Designing a nanobody against a PqqD family protein

The target was a PqqD family protein from Actinomycetota, possibly a single domain of it.

Target sequence: MQGLPTLAAMAAHPAQVPRLDITETDDGLVVFQPETRRVHHLNVTAALIFELCTGANSDEQIVALVQQAFGLDEAPTAEVATVMASLRAEQLIA

Starting nanobody, numbered sequentially along the chain: DVQLQESGGGLVQAGGSLRLSCAASGSILSFFVVGWWRQAPGKEREFVARILVGRITELADSVKGRFTISIDSAENTLALQMNRLKPEDTAVYYCFARSYGSYWGQGTQVTVSS

Backbone model:
Amino acid sequence: MQGLPTLAAMAAHPAQVPRLDITETDDGLVVFQPETRRVHHLNVTAALIFELCTGANSDEQIVALVQQAFGLDEAPTAEVATVMASLRAEQLIA
Amino acid sequence: DVQLQESGGGLVQAGGSLRLSCAASGSILSFFVVGWWRQAPGKEREFVARILVGRITELADSVKGRFTISIDSAENTLALQMNRLKPEDTAVYYCFARSYGSYWGQGTQVTVSS
């Protein structure tokens, strides 16, 4: 039987919230969020994950892209999940 | 230390085309982000187009349908094909790359005359 997509494949496709002020830095991004008036510093890893939140990638696709980018032997599922949770809690992605 | 070198800028009539190229001293596919930003006189530098992890392309709304970004892995270059150019596209265009550090080229002038 052709199976249903995995829960991972059915996962939400996270996307940056609109109208953020994003500035490139030497070691990541600075994101100013006018709605909350907060400044967020994203290191290299968090910056990449945030940038991959385009609305076109599932959580699993983001994990695979991060694994590829950093040349990791193991999929960084837990690490990406932690960063994603922080970005959602700070209302930088939806 | 990464070096980025743009080429292909120049003067072109409105409606014309130009192709920009950026050569990198390291493997262009090793960067998390490669792209093009531009700065017109008296304006802030603005995003034009980028490729994430060698696979995901994004273009600014103002250039969608007119510009195409690509990587030539054999030549190790990043390219920006610019079609149907408008005077508003006049700017210095900068190649940008980010991995553990951020790197900018020196820029190439694009001037679009009416």

Every structure and every effect on binding below is a computational prediction, and none was measured.

Round 1. Arg50Ser + Ile56Arg was predicted to bind far worse and was dropped. No reliable pose emerged. In the binder's CDR2, Arg50 had formed a salt bridge with target Glu51, which serine cannot do, while Ile56 had only grazed target Leu52, Asn57 and Leu65. Either substitution could have been responsible.

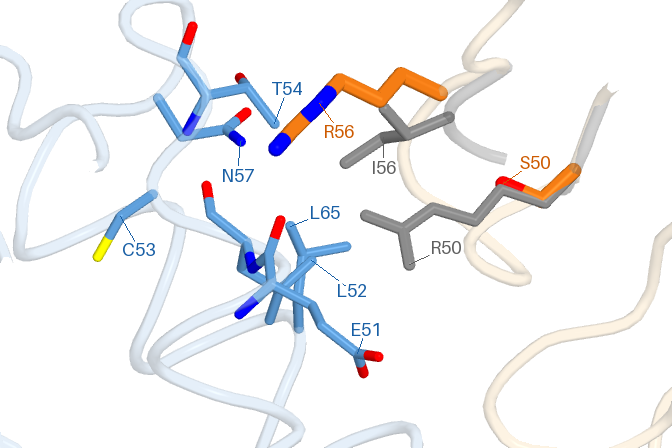
Arg50Ser + Ile56Arg laid onto the earlier pose near target Glu51, Leu52 and Leu65, with old side chains gray, new ones orange and target residues blue. In every panel, a dashed line is a polar contact in that particular model; a bond that most other predictions lack is treated as absent in the text.

Round 2. Glu58Leu + Tyr100Gln gave a poorer predicted binder and was discarded. Tyr100 in CDR3 had packed against target Phe70, whereas glutamine only brushed it, suggesting that the aromatic ring mattered. Position 58 in CDR2 lost its faint contacts, and binder Arg50 stopped packing against target Glu51.

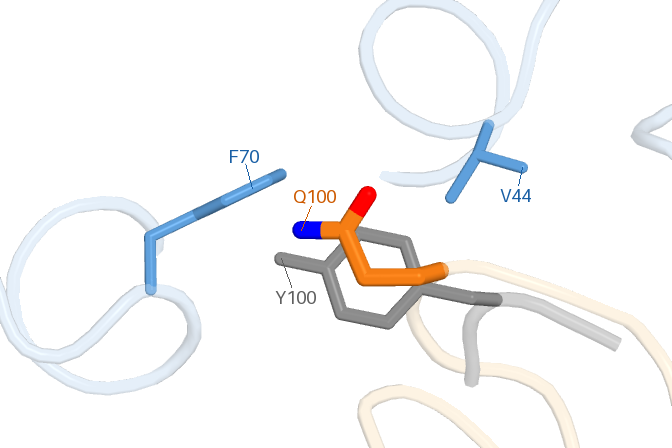
Tyr100Gln beside target Val44 and Phe70.

Round 3. With Phe32Tyr + Val53Gly, the modelled interface deteriorated sharply, so the starting sequence remained the working design. The variant had no dependable pose. Phe32 in CDR1 had rested on target Val44, Leu48, Ala69 and Phe70, and Val53 in CDR2 on target Leu48 and Leu65. Adding a hydroxyl to one and removing the other's side chain probably suited this nonpolar helical surface poorly.

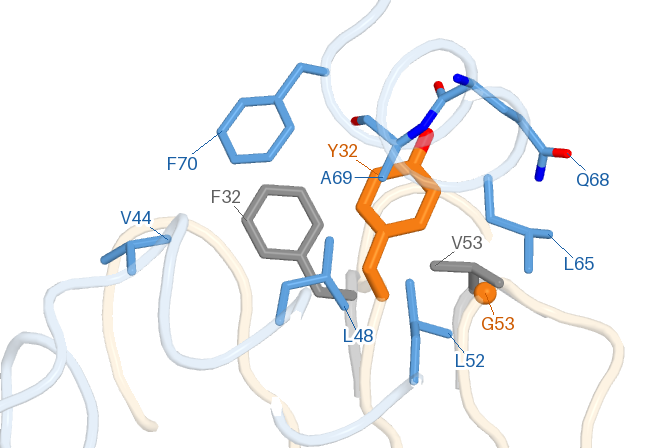
Phe32Tyr + Val53Gly laid onto the earlier pose, with target Val44, Leu48, Leu65 and Phe70.

Round 4. Val33Lys + Glu58Gln was predicted to bind better and became the working design. Val33 in CDR1 had hardly reached target Glu51, but lysine formed salt bridges with both Glu24 and Glu51. Gln58 removed a negative charge near that acidic site and packed against target Thr54. Binder Val53 and Ile56 gained packing, while Arg98 lost its bridge to target Glu51 and Ser102 its hydrogen bond to the target Thr25 backbone. Better charge matching plausibly explained the gain.

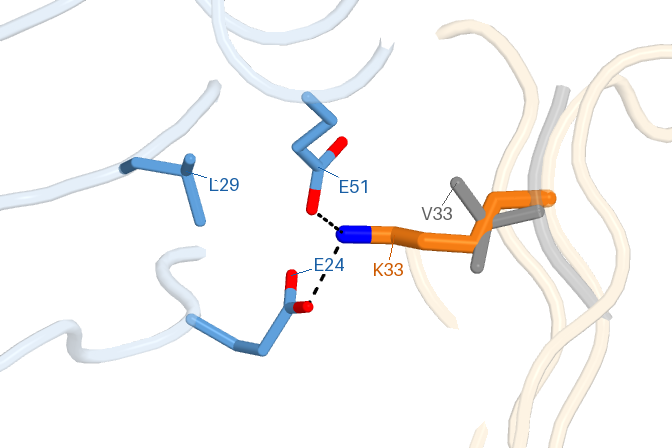
Val33Lys with target Glu24, Leu29 and Glu51.

Round 5. Phe31Leu + Ser102Ala was predicted to be beneficial and was carried forward. Position 31 in CDR1 had no stable target contact with either side chain, and position 102 in CDR3 skimmed target Thr25 and Asp26 as before. Binder Val53 lost its packing on target Gln68 and Ala69. The contacts did not explain the improvement.

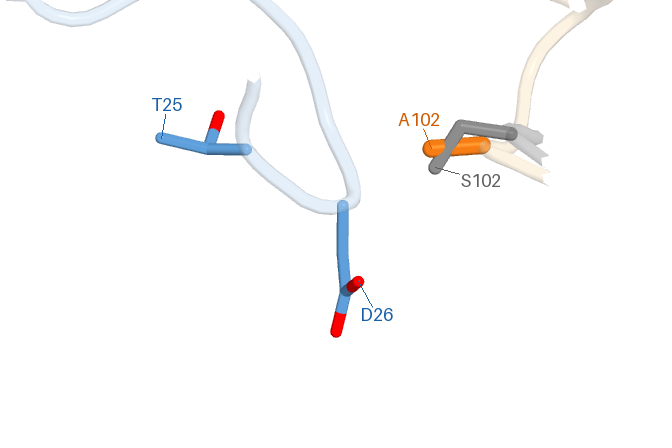
Ser102Ala near target Thr25 and Asp26.

Round 6. Leu52Ser + Arg55Tyr was expected to be a much weaker binder and was set aside. Binder Leu52 had packed against target Glu51 and Leu52, and binder Arg55 had hydrogen-bonded to target Gln68. Neither replacement kept a lasting contact, and binder Val53 and Ile56 also lost packing. CDR2 appeared to have loosened its hold on the helices.

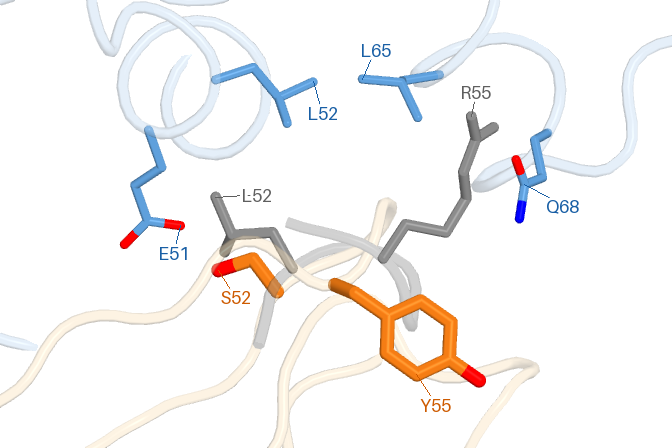
Leu52Ser + Arg55Tyr with target Glu51, Leu52, Leu65 and Gln68.

Round 7. Arg98Tyr + Ala102Glu was predicted to bind worse and was not kept. Arg98 in CDR3 had formed a salt bridge with target Glu24 and hydrogen bonds to the backbone of Thr25, Asp26 and Gly28. The pose changed, with Tyr98 instead packing against and hydrogen-bonding to target Gln68, and Glu102 making no consistent contact. Losing a positive charge and adding a negative one likely disfavored the target's acidic loop.

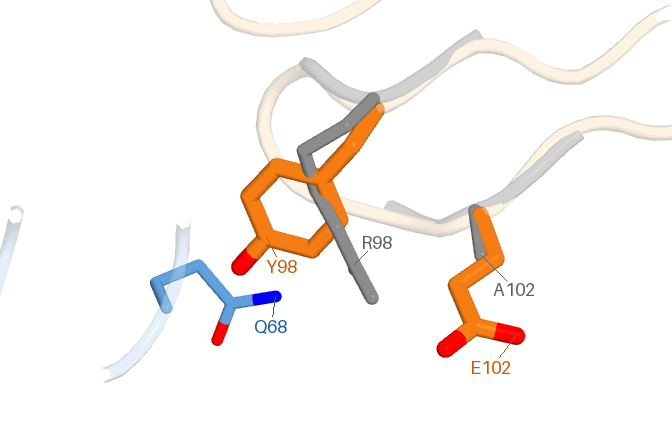
Arg98Tyr + Ala102Glu near target Gln68, with the old binder laid onto the new pose.

Round 8. Arg98Asp + Ser99Leu was predicted to be strongly deleterious and was rejected. The pose again shifted, leaving both new CDR3 residues in only faint contact with target Gln68. Aspartate would be expected to repel target Glu24, though Leu99, replacing a serine that had grazed target Val44, may have contributed.

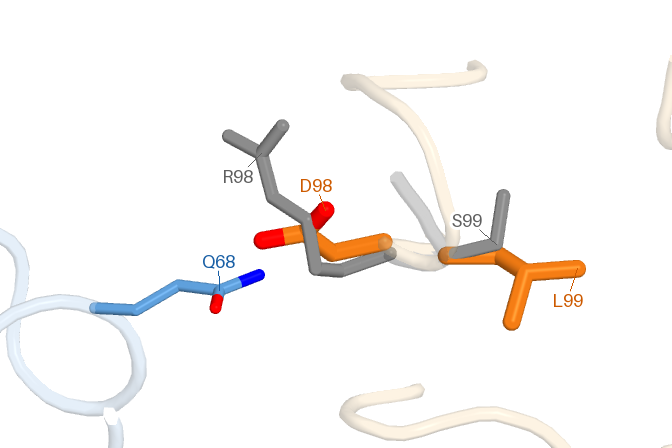
Arg98Asp + Ser99Leu near target Gln68, with the old binder laid onto the new pose.

Round 9. Phe96Asp + Ser99Thr gave a far poorer predicted binder and was dropped. The model settled on no convincing pose. Phe96 in CDR3 had packed against target Glu24, so aspartate presumably traded that packing for charge repulsion. The share due to Thr99 could not be separated.

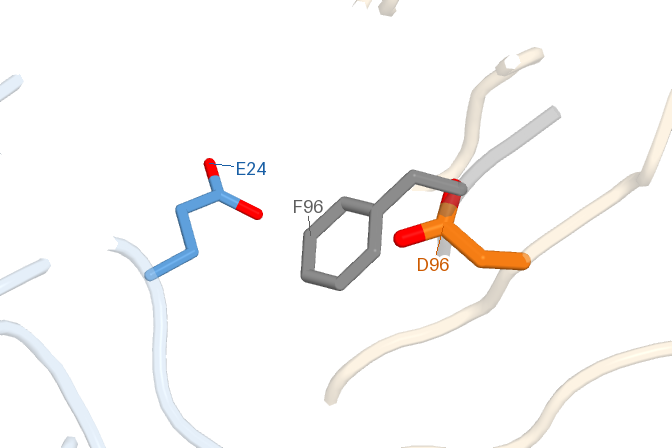
Phe96Asp beside target Glu24.

Round 10. Gln58His + Ser99Ile made the modelled interface deteriorate greatly, and the working design stood. His58 packed against target Thr54, which glutamine had by then only brushed, and Ile99 grazed target Val44 as serine had. These contacts did not account for the loss. Every larger residue tried at binder position 99 accompanied a large predicted decline, hinting at a preference for a small side chain, although none was tested alone.

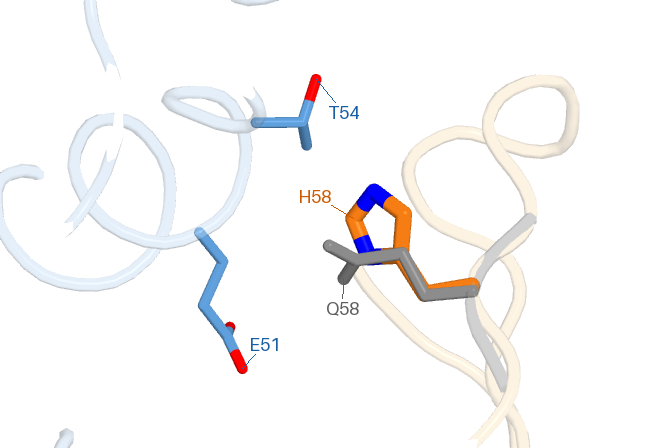
Gln58His with target Glu51 and Thr54.

Round 11. Arg50Leu + Ile56Ser was expected to be a weaker binder and was discarded. The salt bridge from binder Arg50 to target Glu51 disappeared, as did the packing of binder Ile56 on target Leu52 and Leu65. Neighboring Leu52 and Val53 of the binder also lost packing. A new backbone hydrogen bond between binder Ala102 and target Asp26 apparently could not offset the weakened CDR2 contacts.

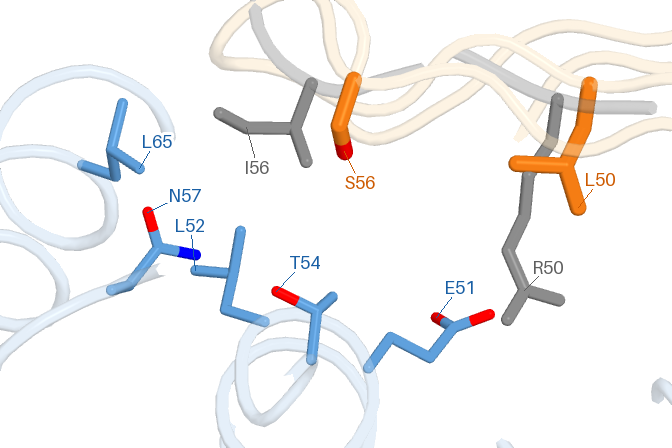
Arg50Leu + Ile56Ser with target Glu51, Leu52 and Leu65.

Round 12. Lys33Ile + Gln58Ser was predicted to bind much worse and was not adopted. No trustworthy pose was found. Binder Gln58 had been only lightly engaged, so the likelier cause was removing the lysine that bridged target Glu24 and Glu51.

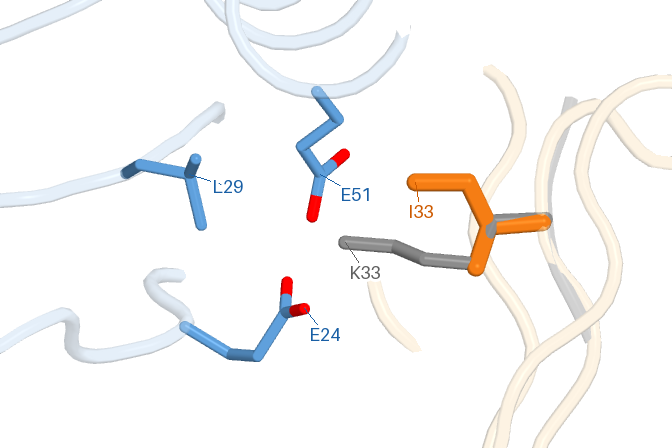
Lys33Ile laid onto the earlier pose, with target Glu24, Leu29 and Glu51.

Round 13. Phe32Ile + Leu52Lys was predicted to be highly deleterious and was rejected. Its placement on the target was uncertain. Isoleucine lacks the broad ring that had covered target Val44, Ala69 and Phe70, and lysine introduced a charge where the binder's leucine had met target Leu52. Both may have disrupted nonpolar packing.

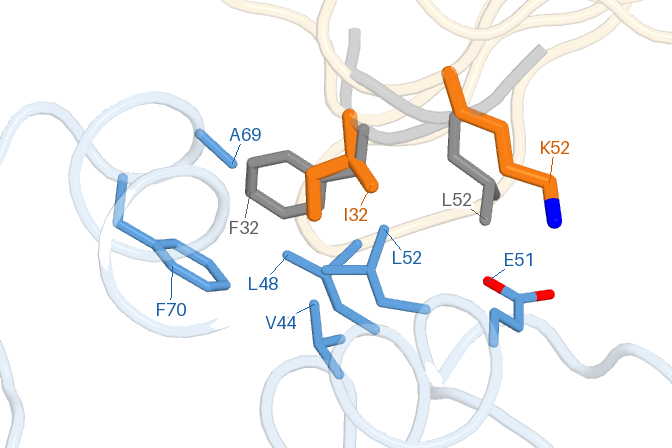
Phe32Ile + Leu52Lys with target Val44, Glu51, Leu52 and Phe70.

Round 14. With Arg55Gly + Ile56Gln, the modelled interface improved, and this became the working design. Gly55 gave up the hydrogen bond to target Gln68. Gln56 exchanged packing on target Leu52 and Leu65 for packing and a hydrogen bond at Thr54, a polar loop residue suited to an amide. Binder Val53 shifted from target Leu48 and Leu65 to Gln68 and Ala69, and binder Arg50 lost its salt bridge. The new bond, or the backbone freedom of glycine, may have seated CDR2 more favorably.

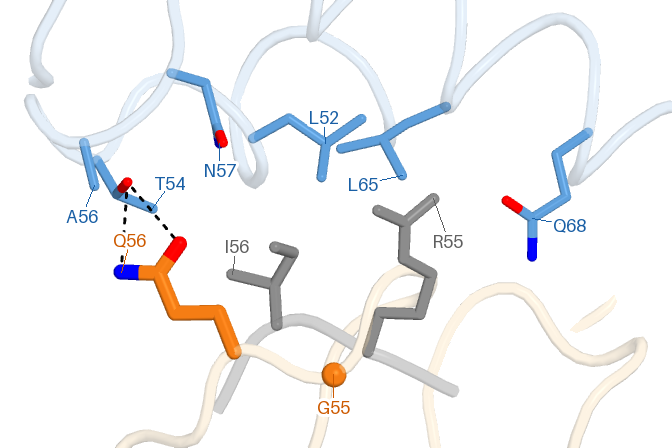
Arg55Gly + Ile56Gln with target Leu52, Thr54, Leu65 and Gln68.

Round 15. Lys33Val + Gln56Ile, restoring two starting residues, gave a much poorer predicted binder and was dropped. Both lysine salt bridges and the hydrogen bond to target Thr54 vanished. Binder Arg50 and Arg98 bridged to target Glu51 again, but Arg98 lost its hydrogen bonds to the target loop backbone. This suggested that Lys33 both paired with the acids and freed Arg98 to hold the loop.

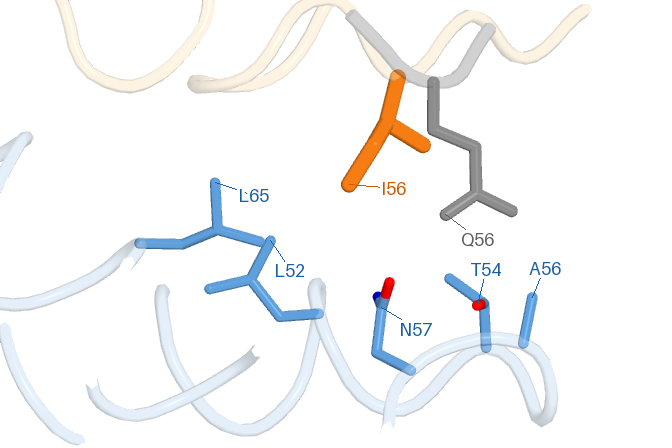
Gln56Ile with target Leu52, Thr54, Asn57 and Leu65.

Round 16. Phe32Tyr + Gly101Tyr was expected to be a far weaker binder and was not kept. Tyr32 retained most of the phenylalanine's packing but lost target Leu48. Tyr101 in CDR3 only skimmed target Asp26, as glycine had. Binder Tyr100 left target Phe70, while Trp104 gained packing on target Glu24. The hydroxyl at 32 or the bulk at 101 may have disturbed the nonpolar patch.

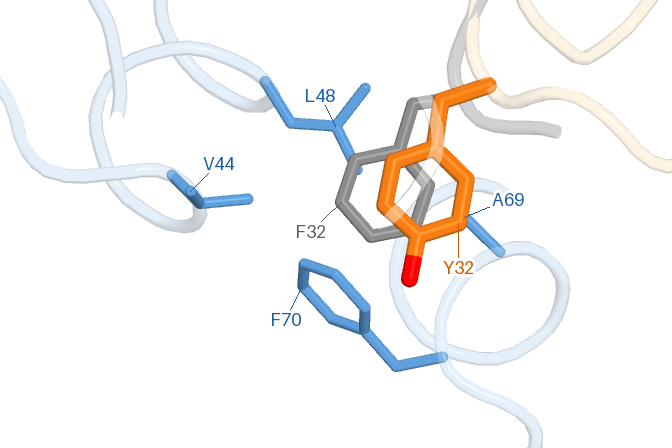
Phe32Tyr with target Val44, Leu48, Ala69 and Phe70.

The best design came from round 14 and carried Phe31Leu + Val33Lys + Arg55Gly + Ile56Gln + Glu58Gln + Ser102Ala. It was predicted to bind far better than the start, with a confidently modelled interface.

Final sequence: DVQLQESGGGLVQAGGSLRLSCAASGSILSLFKVGWWRQAPGKEREFVARILVGGQTQLADSVKGRFTISIDSAENTLALQMNRLKPEDTAVYYCFARSYGAYWGQGTQVTVSS

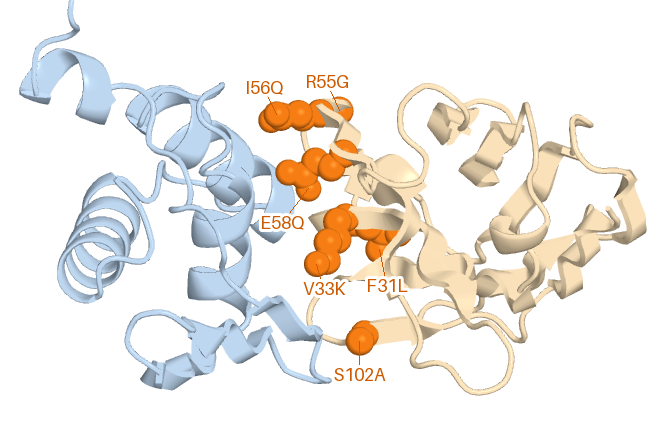
The whole final complex, with the target pale blue, the binder pale orange and side chains that differ from the start as orange spheres.

Because substitutions came in pairs, preferences at single positions remain inferences. At the target's acidic site, the predictions favor positive side chains: binder Lys33 between Glu24 and Glu51, and binder Arg98 pairing with Glu24 and bonding to the adjoining loop backbone. Binder Phe96 and framework Trp37 add aromatic packing against that same glutamate.

On the target's helices, they favor nonpolar and aromatic residues: binder Phe32 over Val44, Leu48, Ala69 and Phe70, binder Tyr100 against Phe70, and binder Leu52 and Val53 alongside. Near target Thr54, they favor glutamine at binder position 56, with glycine at 55. They argue against acidic residues facing target Glu24 and its loop, nonpolar replacements for Lys33, polar replacements at 32 or 52 and, more tentatively, added bulk at 99 or 101.